The starting design is a 116-residue nanobody that sits against a mainly helical patch of its target, a DUF7742 domain-containing protein from Rhodobacterales.

Target sequence: MRPVQLADLEIAARVVAAQPAPARRAMVKLLCDQADMADIYRLGCGLAHPKFGTGTLMSAAMKHPQPVKPATSEPAFLTSLALLCAHLGGITPVDM

Starting nanobody: EVQLVESGGGLVQAGGSLGLSCSASGLTSSSDPMGWYRQAPGKQREFVARIYSSGSTFYADTVKGRFTISRDNAKNTVYLQMNSLKPEDTAVYYCSSGSGYRGEYWGQGTLVTVSS

The two are predicted to dock like this:
């Protein structure tokens, strides 16, 4: 997966927050896996992956339905952002 | 102190099969993808296969349909079953684990030689 920028985190966290709370950890993993597959695909052939984007977390997230934008202070968004950052930092859910 | 140890390399005739395994220890997260890369003499290291914690797999076009990656999450072990081997598959095969943001860990490699 390509280096994560702040805009990647915002877009991905909105997609994660749109999921029911029990499904959010799985969605975080899915978005990161799709971004990683797309990055490997791009490095191999020079093209964006047709399903998963360009290898950025934002481009993978944008392949999913975009929710109505919640406020950045919404608990669902902040929880989803925290899950995403924990996954990217290699912290297991048991330690949180 | 992540350690990745490959095994199963050796000499095999073209058209034959070989199974590789990689044991990982010291991993801080079981959610990292694991995979295989290979490097032939005088060439750049190239992607072979990758497996994600979801069970999803991804293959290089040059090995698709011939190679199968699998993972035992309980043992932190990844396997590469190589079938219909060709002389072009001759390389040092490296196990990998990691994420693009946290960095990647590499094994020491295991040599696979495919004779014509």
């Amino acid at each position: 997966m390509r280096p994560v920028q702040l805009a990647d985190l915002e877009i991905a966290a909105r997609v994660v927050a749109a999921q029911p709370a029990p499904a959010r950890r799985a969605m975080v993993k899915l978005l990161c896996d799709q971004a990683d597959m797309a990055d490997i695909y791009r490095l191999g052939c020079g093209l964006a992956h047709p399903k998963f984007g360009t290898g950025t977390l934002m481009s993978a997230a944008m392949k999913h339905p975009q929710p109505v934008k919640p406020a950045t202070s919404e608990p669902a968004f902040l929880t989803s952002l925290a899950l995403l950052c924990a996954h990217l930092g290699g912290i297991t859910p048991v330690d949180m | 102190e992540v350690q990745l140890v490959e095994s199963g390399g050796g000499l095999v005739q073209a058209g034959g099969s070989l199974g590789l395994s990689c044991s990982a220890s010291g991993l801080t997260s079981s959610s990292d993808p694991m995979g295989w890369y290979r490097q032939a003499p005088g060439k750049q290291r190239e992607f072979v296969a990758r497996i994600y914690s979801s069970g999803s797999t991804f293959y290089a076009d040059t090995v698709k349909g011939r190679f199968t990656i699998s993972r035992d999450n309980a043992k932190n072990t990844v396997y590469l079953q190589m079938n219909s081997l060709k002389p072009e598959d001759t390389a040092v095969y490296y196990c990998s684990s990691g994420s693009g943001y946290r960095g990647e860990y590499w094994g020491q490699g295991t040599l696979v030689t495919v004779s014509s």

All structures and outcomes here come from computation, not experiment. Residues are numbered sequentially along each chain, not by an antibody scheme, and belong to the binder unless assigned to the target.

CDR2 supplies most of the initial contacts. Arg50 forms a salt bridge with target Asp36. Tyr52 lies across target Asp33, Asp36 and Met37, hydrogen bonding to Asp36 and the Met37 backbone. Phe58 covers target Met37, Ile40 and Tyr41, and framework Phe47 also meets target Ile40. From CDR3, Arg102 rests along target Leu88, Gly89 and Gly90.

In the first step, Gly100Ala is predicted to be neutral for binding. Like the glycine it replaces in CDR3, alanine only grazes target Met1, so the added methyl group finds little to do. Arg102 loses its packing against target Leu88. The starting design remains the running best.

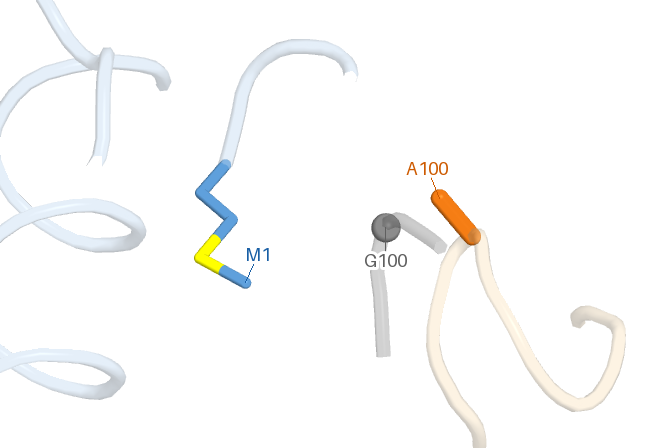
Gly100Ala is shown beside target Met1, with the old side chain in gray, the new one in orange and the target in blue. In every panel, a dashed line is a polar contact in that particular model; the text follows the consensus of the predictions, so the two can differ.

Together, Ser31Lys and Gly100Pro push predicted binding downward. Position 31 trades faint contacts with target Lys29 and His87 for one with target Thr92, proline makes no lasting contact, and Arg102 loses packing. Charge repulsion from target Lys29 or a stiffened CDR3 could be responsible, and neither substitution is kept.

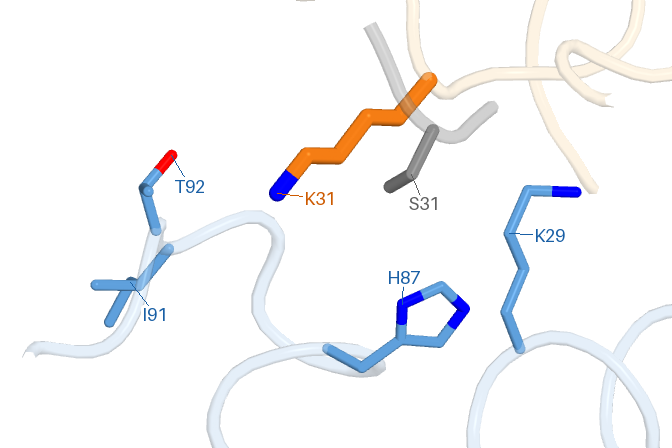
Ser31Lys is shown with target Lys29, His87, Ile91 and Thr92.

Relative to the running best, Ser31Ala with Gly100Ala makes the modelled interaction neither stronger nor weaker. The alanines merely brush target His87 and Met1, respectively. The Ser31 hydroxyl seems to contribute little here, and the starting design stands.

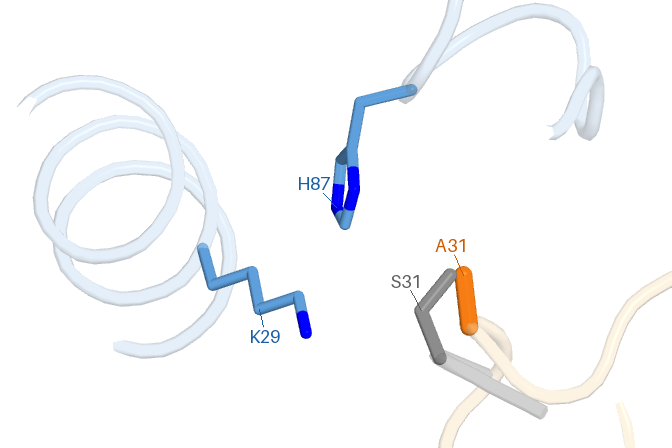
Ser31Ala is shown near target Lys29 and His87.

Ser54Glu with Phe58Met is expected to render the binder neither more nor less potent. Glu54 gains a salt bridge to target Lys29 but approaches the like charge of target Asp33, so attraction and repulsion may cancel. Methionine covers the same target residues as phenylalanine did. The pair is set aside.

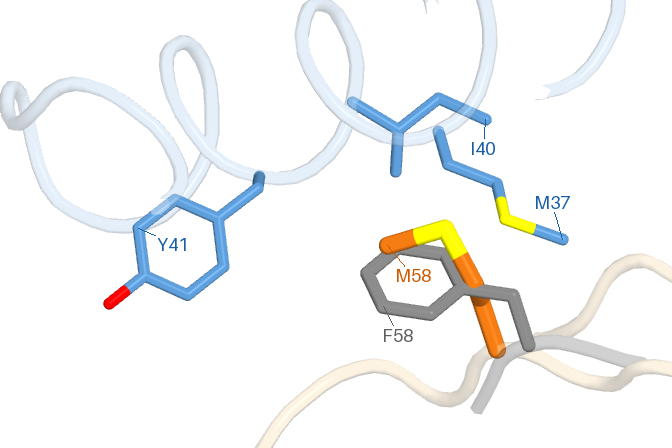
Phe58Met is shown against target Met37, Ile40 and Tyr41.

When Ser29Tyr and Phe58Ile are introduced, predicted binding improves. Where serine scarcely reached target Gly90, the longer Tyr29 of CDR1 packs against it and hydrogen bonds to the backbone of target Gly90 and Ile91. Ile58 retains the hydrophobic contacts of phenylalanine. Elsewhere, Ser53 and the Ser31 backbone gain hydrogen bonds to target Lys29, and Tyr101 gains packing against target Cys32. The credit cannot be divided between the substitutions, and both enter the running best.

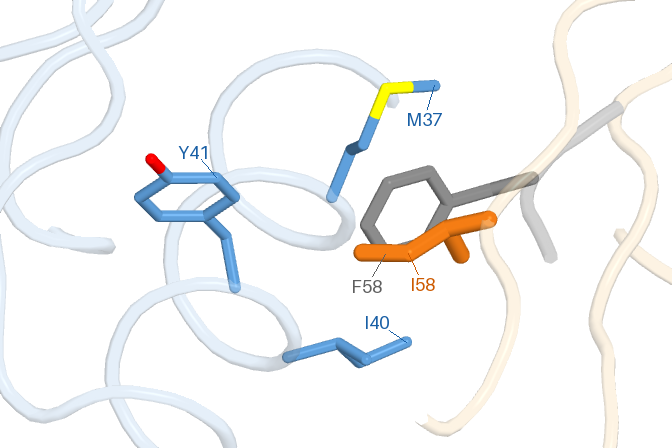
Phe58Ile is shown against target Met37, Ile40 and Tyr41.

For Ile58Arg with Tyr101Val, the model expects binding to fall. Arg58 keeps target Met37 but gives up target Ile40 and Tyr41. Tyr101 had packed against target Met1, Cys32, His87 and Leu88 and hydrogen bonded to that histidine, whereas valine reaches only the leucine. The binder shifts, and Tyr29 loses its hydrogen bonds. A charge on a hydrophobic patch and the loss of a broad ring may both be costly, and the pair is dropped.

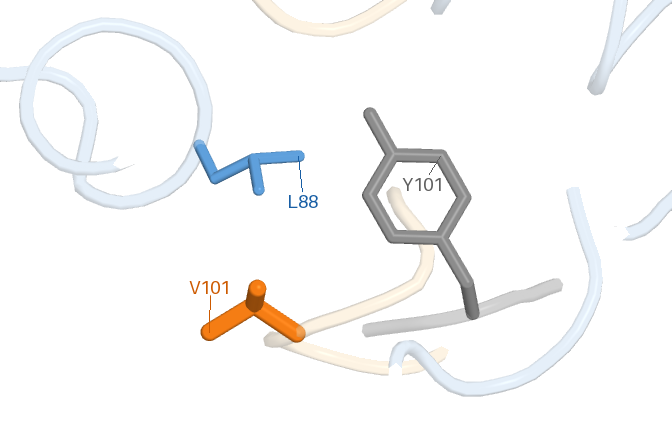
Tyr101Val is shown near target Leu88, with the old binder laid onto the new pose.

Ile58Phe with Arg102Trp is predicted to be strongly unfavorable for binding. In the running best, Arg102 lies against target His87 and Leu88 and hydrogen bonds to the histidine's backbone. The variant cannot be placed reliably, so its contacts are unknown. Since the starting design accommodated Phe58, the bulky tryptophan is the likelier cause, though this step does not isolate it. Neither is kept.

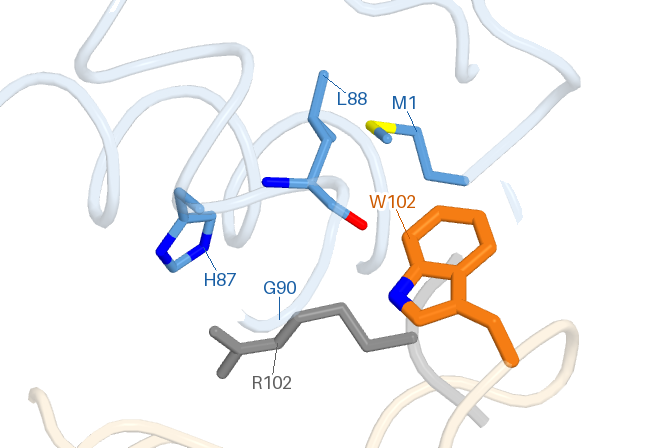
Arg102Trp is laid onto the earlier design's pose, beside target Met1, His87, Leu88 and Gly90.

On its own, Ser31Asp pushes predicted binding upward. Aspartate preserves serine's backbone hydrogen bond and packing with target Lys29, while Tyr29 and Arg102 lose some contacts, so the contacts do not explain the gain. A negative charge near the lysine may help, although no salt bridge appears. Asp31 joins the running best.

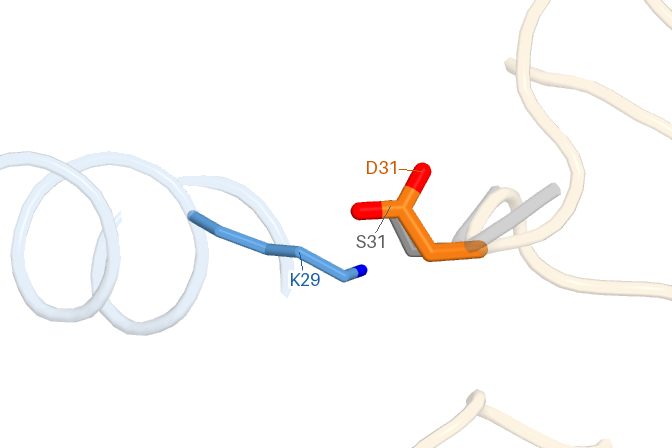
Ser31Asp is shown beside target Lys29.

Relative to the running best, Ser53Asp leaves the computed interaction about as strong as before. A hydrogen bond to target Lys29 becomes a salt bridge, but the new carboxylate also lies close to target Asp33. As at position 54, repulsion probably offsets the attraction, and Ser53 stays.

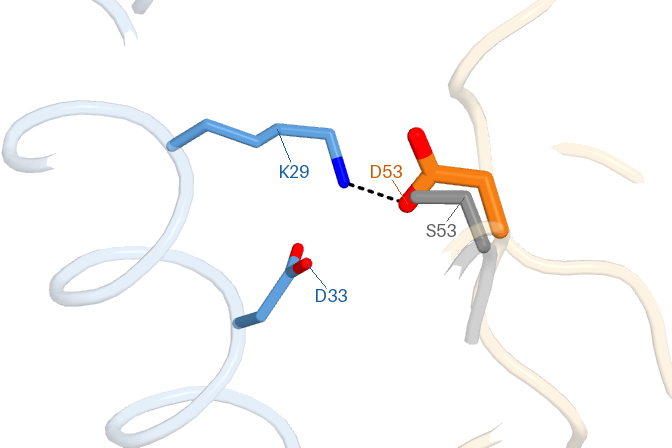
Ser53Asp is shown with target Lys29 and Asp33.

Asp31Gln with Tyr52Leu is expected to render the binder far less potent. No dependable arrangement of the complex emerges. Glutamine removes the charge near target Lys29, and leucine cannot reproduce the tyrosine's hydrogen bonds to target Asp36 and Met37. Either loss could matter, and both substitutions are discarded.

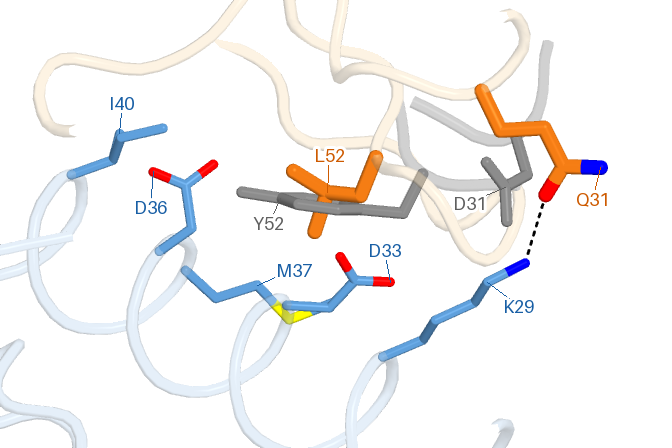
Tyr52Leu and Asp31Gln are shown with target Lys29, Asp33, Asp36, Met37 and Ile40.

When Arg50His and Tyr52Leu are introduced, predicted binding declines sharply. The salt bridge and hydrogen bond to target Asp36 both vanish, and the binder sits differently, with both new residues against target Met37 and Phe52 and with His50 hydrogen bonded to target His49. This suggests that the original pair helps set the binder's orientation, and the running best retains it.

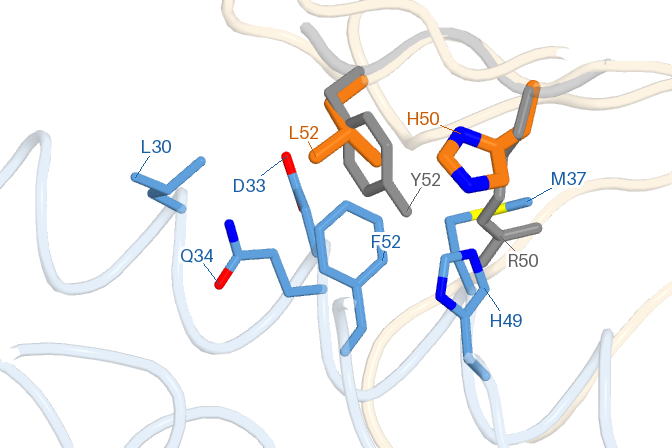
Tyr52Leu and Arg50His are shown near target Met37, His49 and Phe52, with the old binder laid onto the new pose.

For Pro33Tyr with Ile58Thr, the model expects binding to fall steeply. Pro33 only skims target Asp33, while Ile58 covers target Met37, Ile40 and Tyr41. Tyrosine might crowd the interface or alter CDR1, and threonine offers less hydrophobic surface, but the variant's placement is too uncertain to tell. The running best is unchanged.

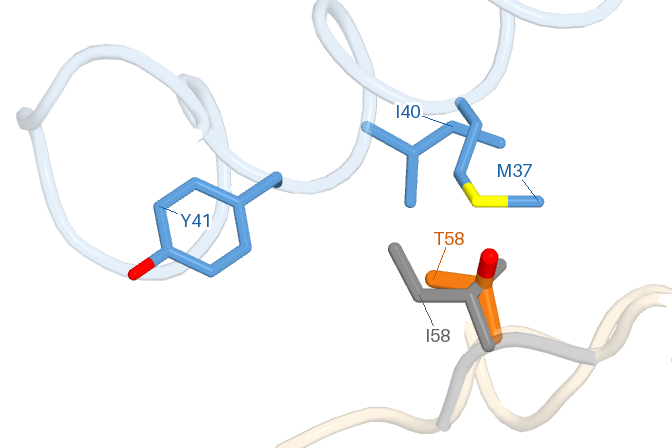
Ile58Thr is laid onto the earlier design's pose, against target Met37, Ile40 and Tyr41.

Ser99Thr with Gly100Ser is predicted to be favorable for binding. Neither position previously held a steady contact, but Ser100 now hydrogen bonds to the backbone of target Met1, something the alanine and proline side chains tried earlier could not do. Thr99 still has no stable partner on the target, though it may influence the loop's shape. Both are carried forward.

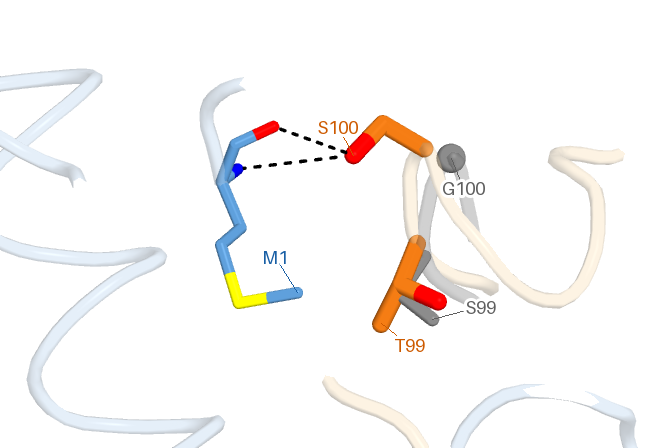
Gly100Ser and Ser99Thr are shown near target Met1.

In this new background, Ser53Asp moves predicted binding essentially nowhere. Aspartate again exchanges the hydrogen bond to target Lys29 for a salt bridge while approaching target Asp33, and serine is again retained. An added charge has to be judged against all of its neighbors.

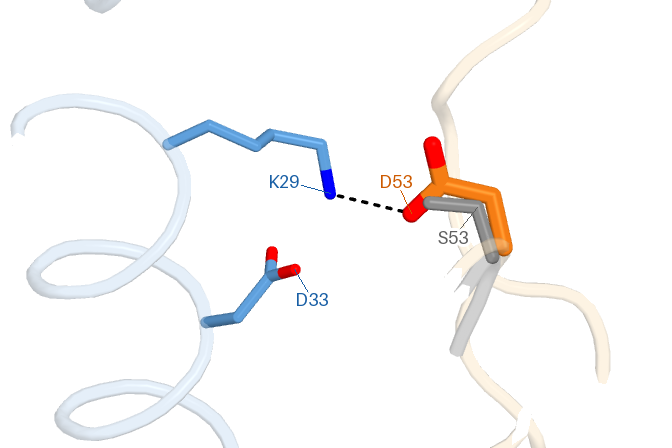
Ser53Asp is shown beside target Lys29 and Asp33.

Relative to the running best, Arg50His with Ser56Asp makes the modelled interaction much weaker. Histidine, shorter and usually uncharged, still meets target Ile40 but loses the salt bridge to target Asp36. Asp56 packs against target Met37, which serine only brushed, while Ser100, Tyr101 and Arg102 all lose contacts. The missing bridge is a plausible cause, although another acid near an acidic helix may contribute. Neither is adopted.

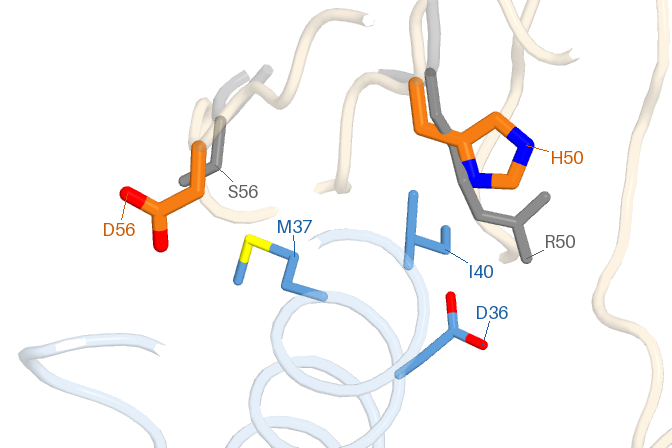
Arg50His and Ser56Asp are shown with target Asp36, Met37 and Ile40.

Tyr52Leu with Tyr101Phe is expected to render the binder much less potent, and the pair is dropped. The substitutions remove hydroxyls from residues that hydrogen bonded to target Asp36, Met37 and His87, and no trustworthy pose remains. Every variant containing Leu52 has fared very poorly, which casts suspicion on it, though it has always had a partner.

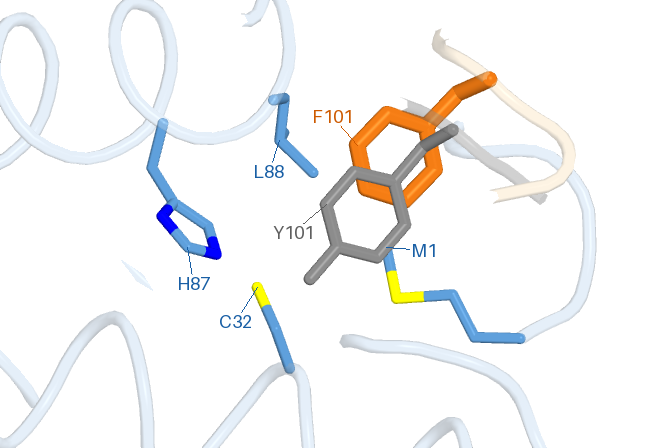
Tyr101Phe is shown with target Met1, Cys32, His87 and Leu88.

When Tyr101Phe alone is introduced, predicted binding declines. The ring still packs against target Met1, Cys32, His87 and Leu88, but the hydrogen bond to the histidine is gone, implying that the hydroxyl itself is useful. The decline is milder than in the preceding step, so Tyr52Leu evidently added damage there. Tyr101 stays.

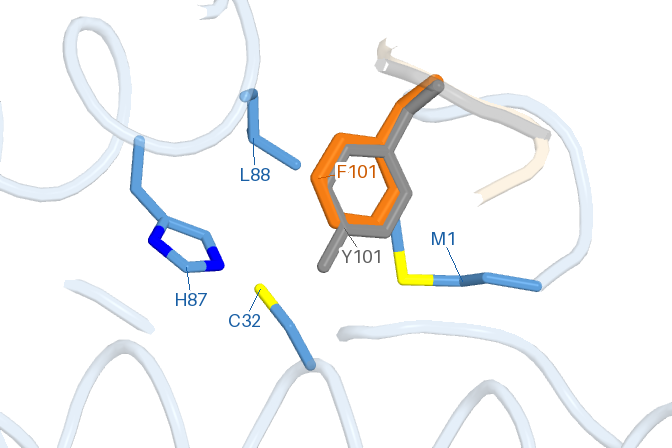
Tyr101Phe is shown among target Met1, Cys32, His87 and Leu88.

For Asp31Gly with Tyr52Phe, the model expects binding to fall. Glycine keeps the backbone hydrogen bond to target Lys29 but loses the packing, whereas the binder's Phe52 keeps its packing but loses its hydrogen bonds. The binder shifts, and Tyr29 leaves target Gly90. The fall is smaller than in the Leu52 variants, hinting that the ring has value of its own, but neither substitution is kept.

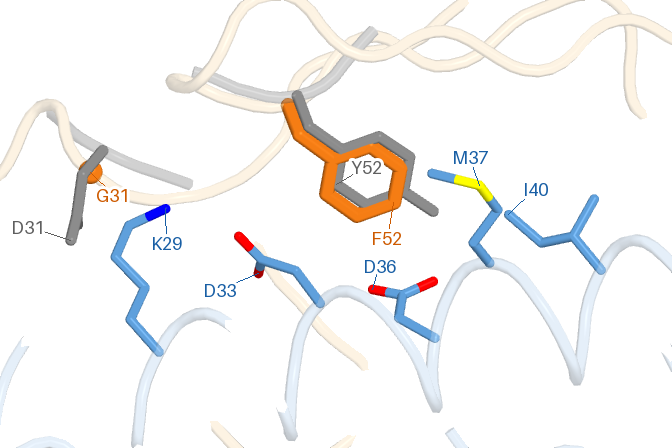
Tyr52Phe and Asp31Gly are shown with target Lys29, Asp33, Asp36, Met37 and Ile40.

Asp31Ser with Ile58Phe, which restores two starting residues, is predicted to be unfavorable for binding. Ser31 makes only glancing contact with target Lys29, losing the packing and backbone hydrogen bond, while Phe58 covers the same residues as isoleucine. This agrees with the earlier gain from Ser31Asp, although position 58 may share the effect. The running best stands.

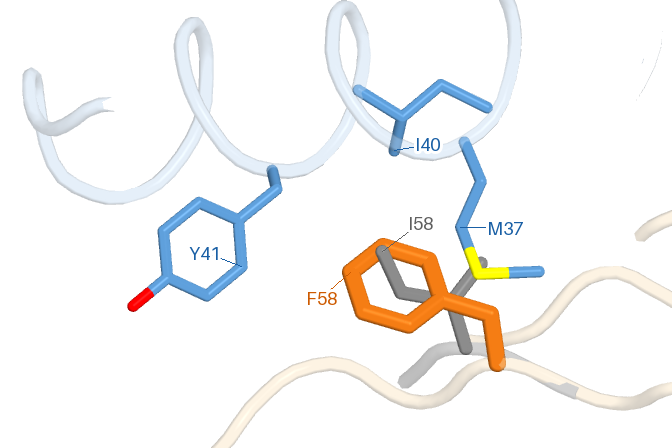
Ile58Phe is shown against target Met37, Ile40 and Tyr41.

The best design overall carries Ser29Tyr, Ser31Asp, Phe58Ile, Ser99Thr and Gly100Ser. It is predicted to bind far better than the starting nanobody, and its interface is modelled with confidence.

Final nanobody: EVQLVESGGGLVQAGGSLGLSCSASGLTYSDDPMGWYRQAPGKQREFVARIYSSGSTIYADTVKGRFTISRDNAKNTVYLQMNSLKPEDTAVYYCSSGTSYRGEYWGQGTLVTVSS

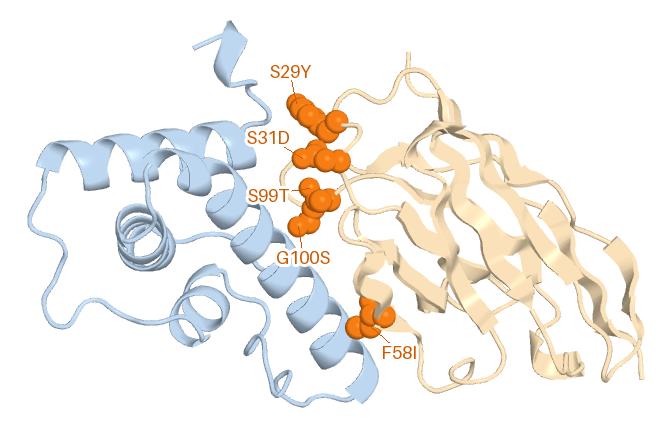
The final complex is shown with the target in pale blue, the binder in pale orange and the side chains that differ from the start as orange spheres.

The predictions favor a binder centered on target Asp36, with arginine at position 50 for the salt bridge and tyrosine at 52 for both packing and hydrogen bonds. Beside them, target Met37, Ile40 and Tyr41 suit a hydrophobic residue at 58, supported by Phe47. The best design uses isoleucine, though methionine and phenylalanine make the same contacts. Target Lys29 is well served by aspartate at 31 and a neutral serine at 53.

Around target His87, the predictions favor tyrosine at 101, hydroxyl included, and retaining arginine at 102. Hydroxyl-bearing residues that reach the target backbone, Tyr29 at target Gly90 and Ser100 at target Met1, complete the interface, although each arrived with a second substitution.

Acids at 53 or 54 bring no evident predicted gain, probably because target Asp33 lies beside the lysine they reach. The clearest things to avoid are leucine at 52 and loss of the hydroxyl at 101. Histidine at 50, arginine or threonine at 58, lysine at 31, tyrosine at 33, proline at 100 and tryptophan at 102 also deserve caution, each having appeared only in pairs that lowered predicted binding.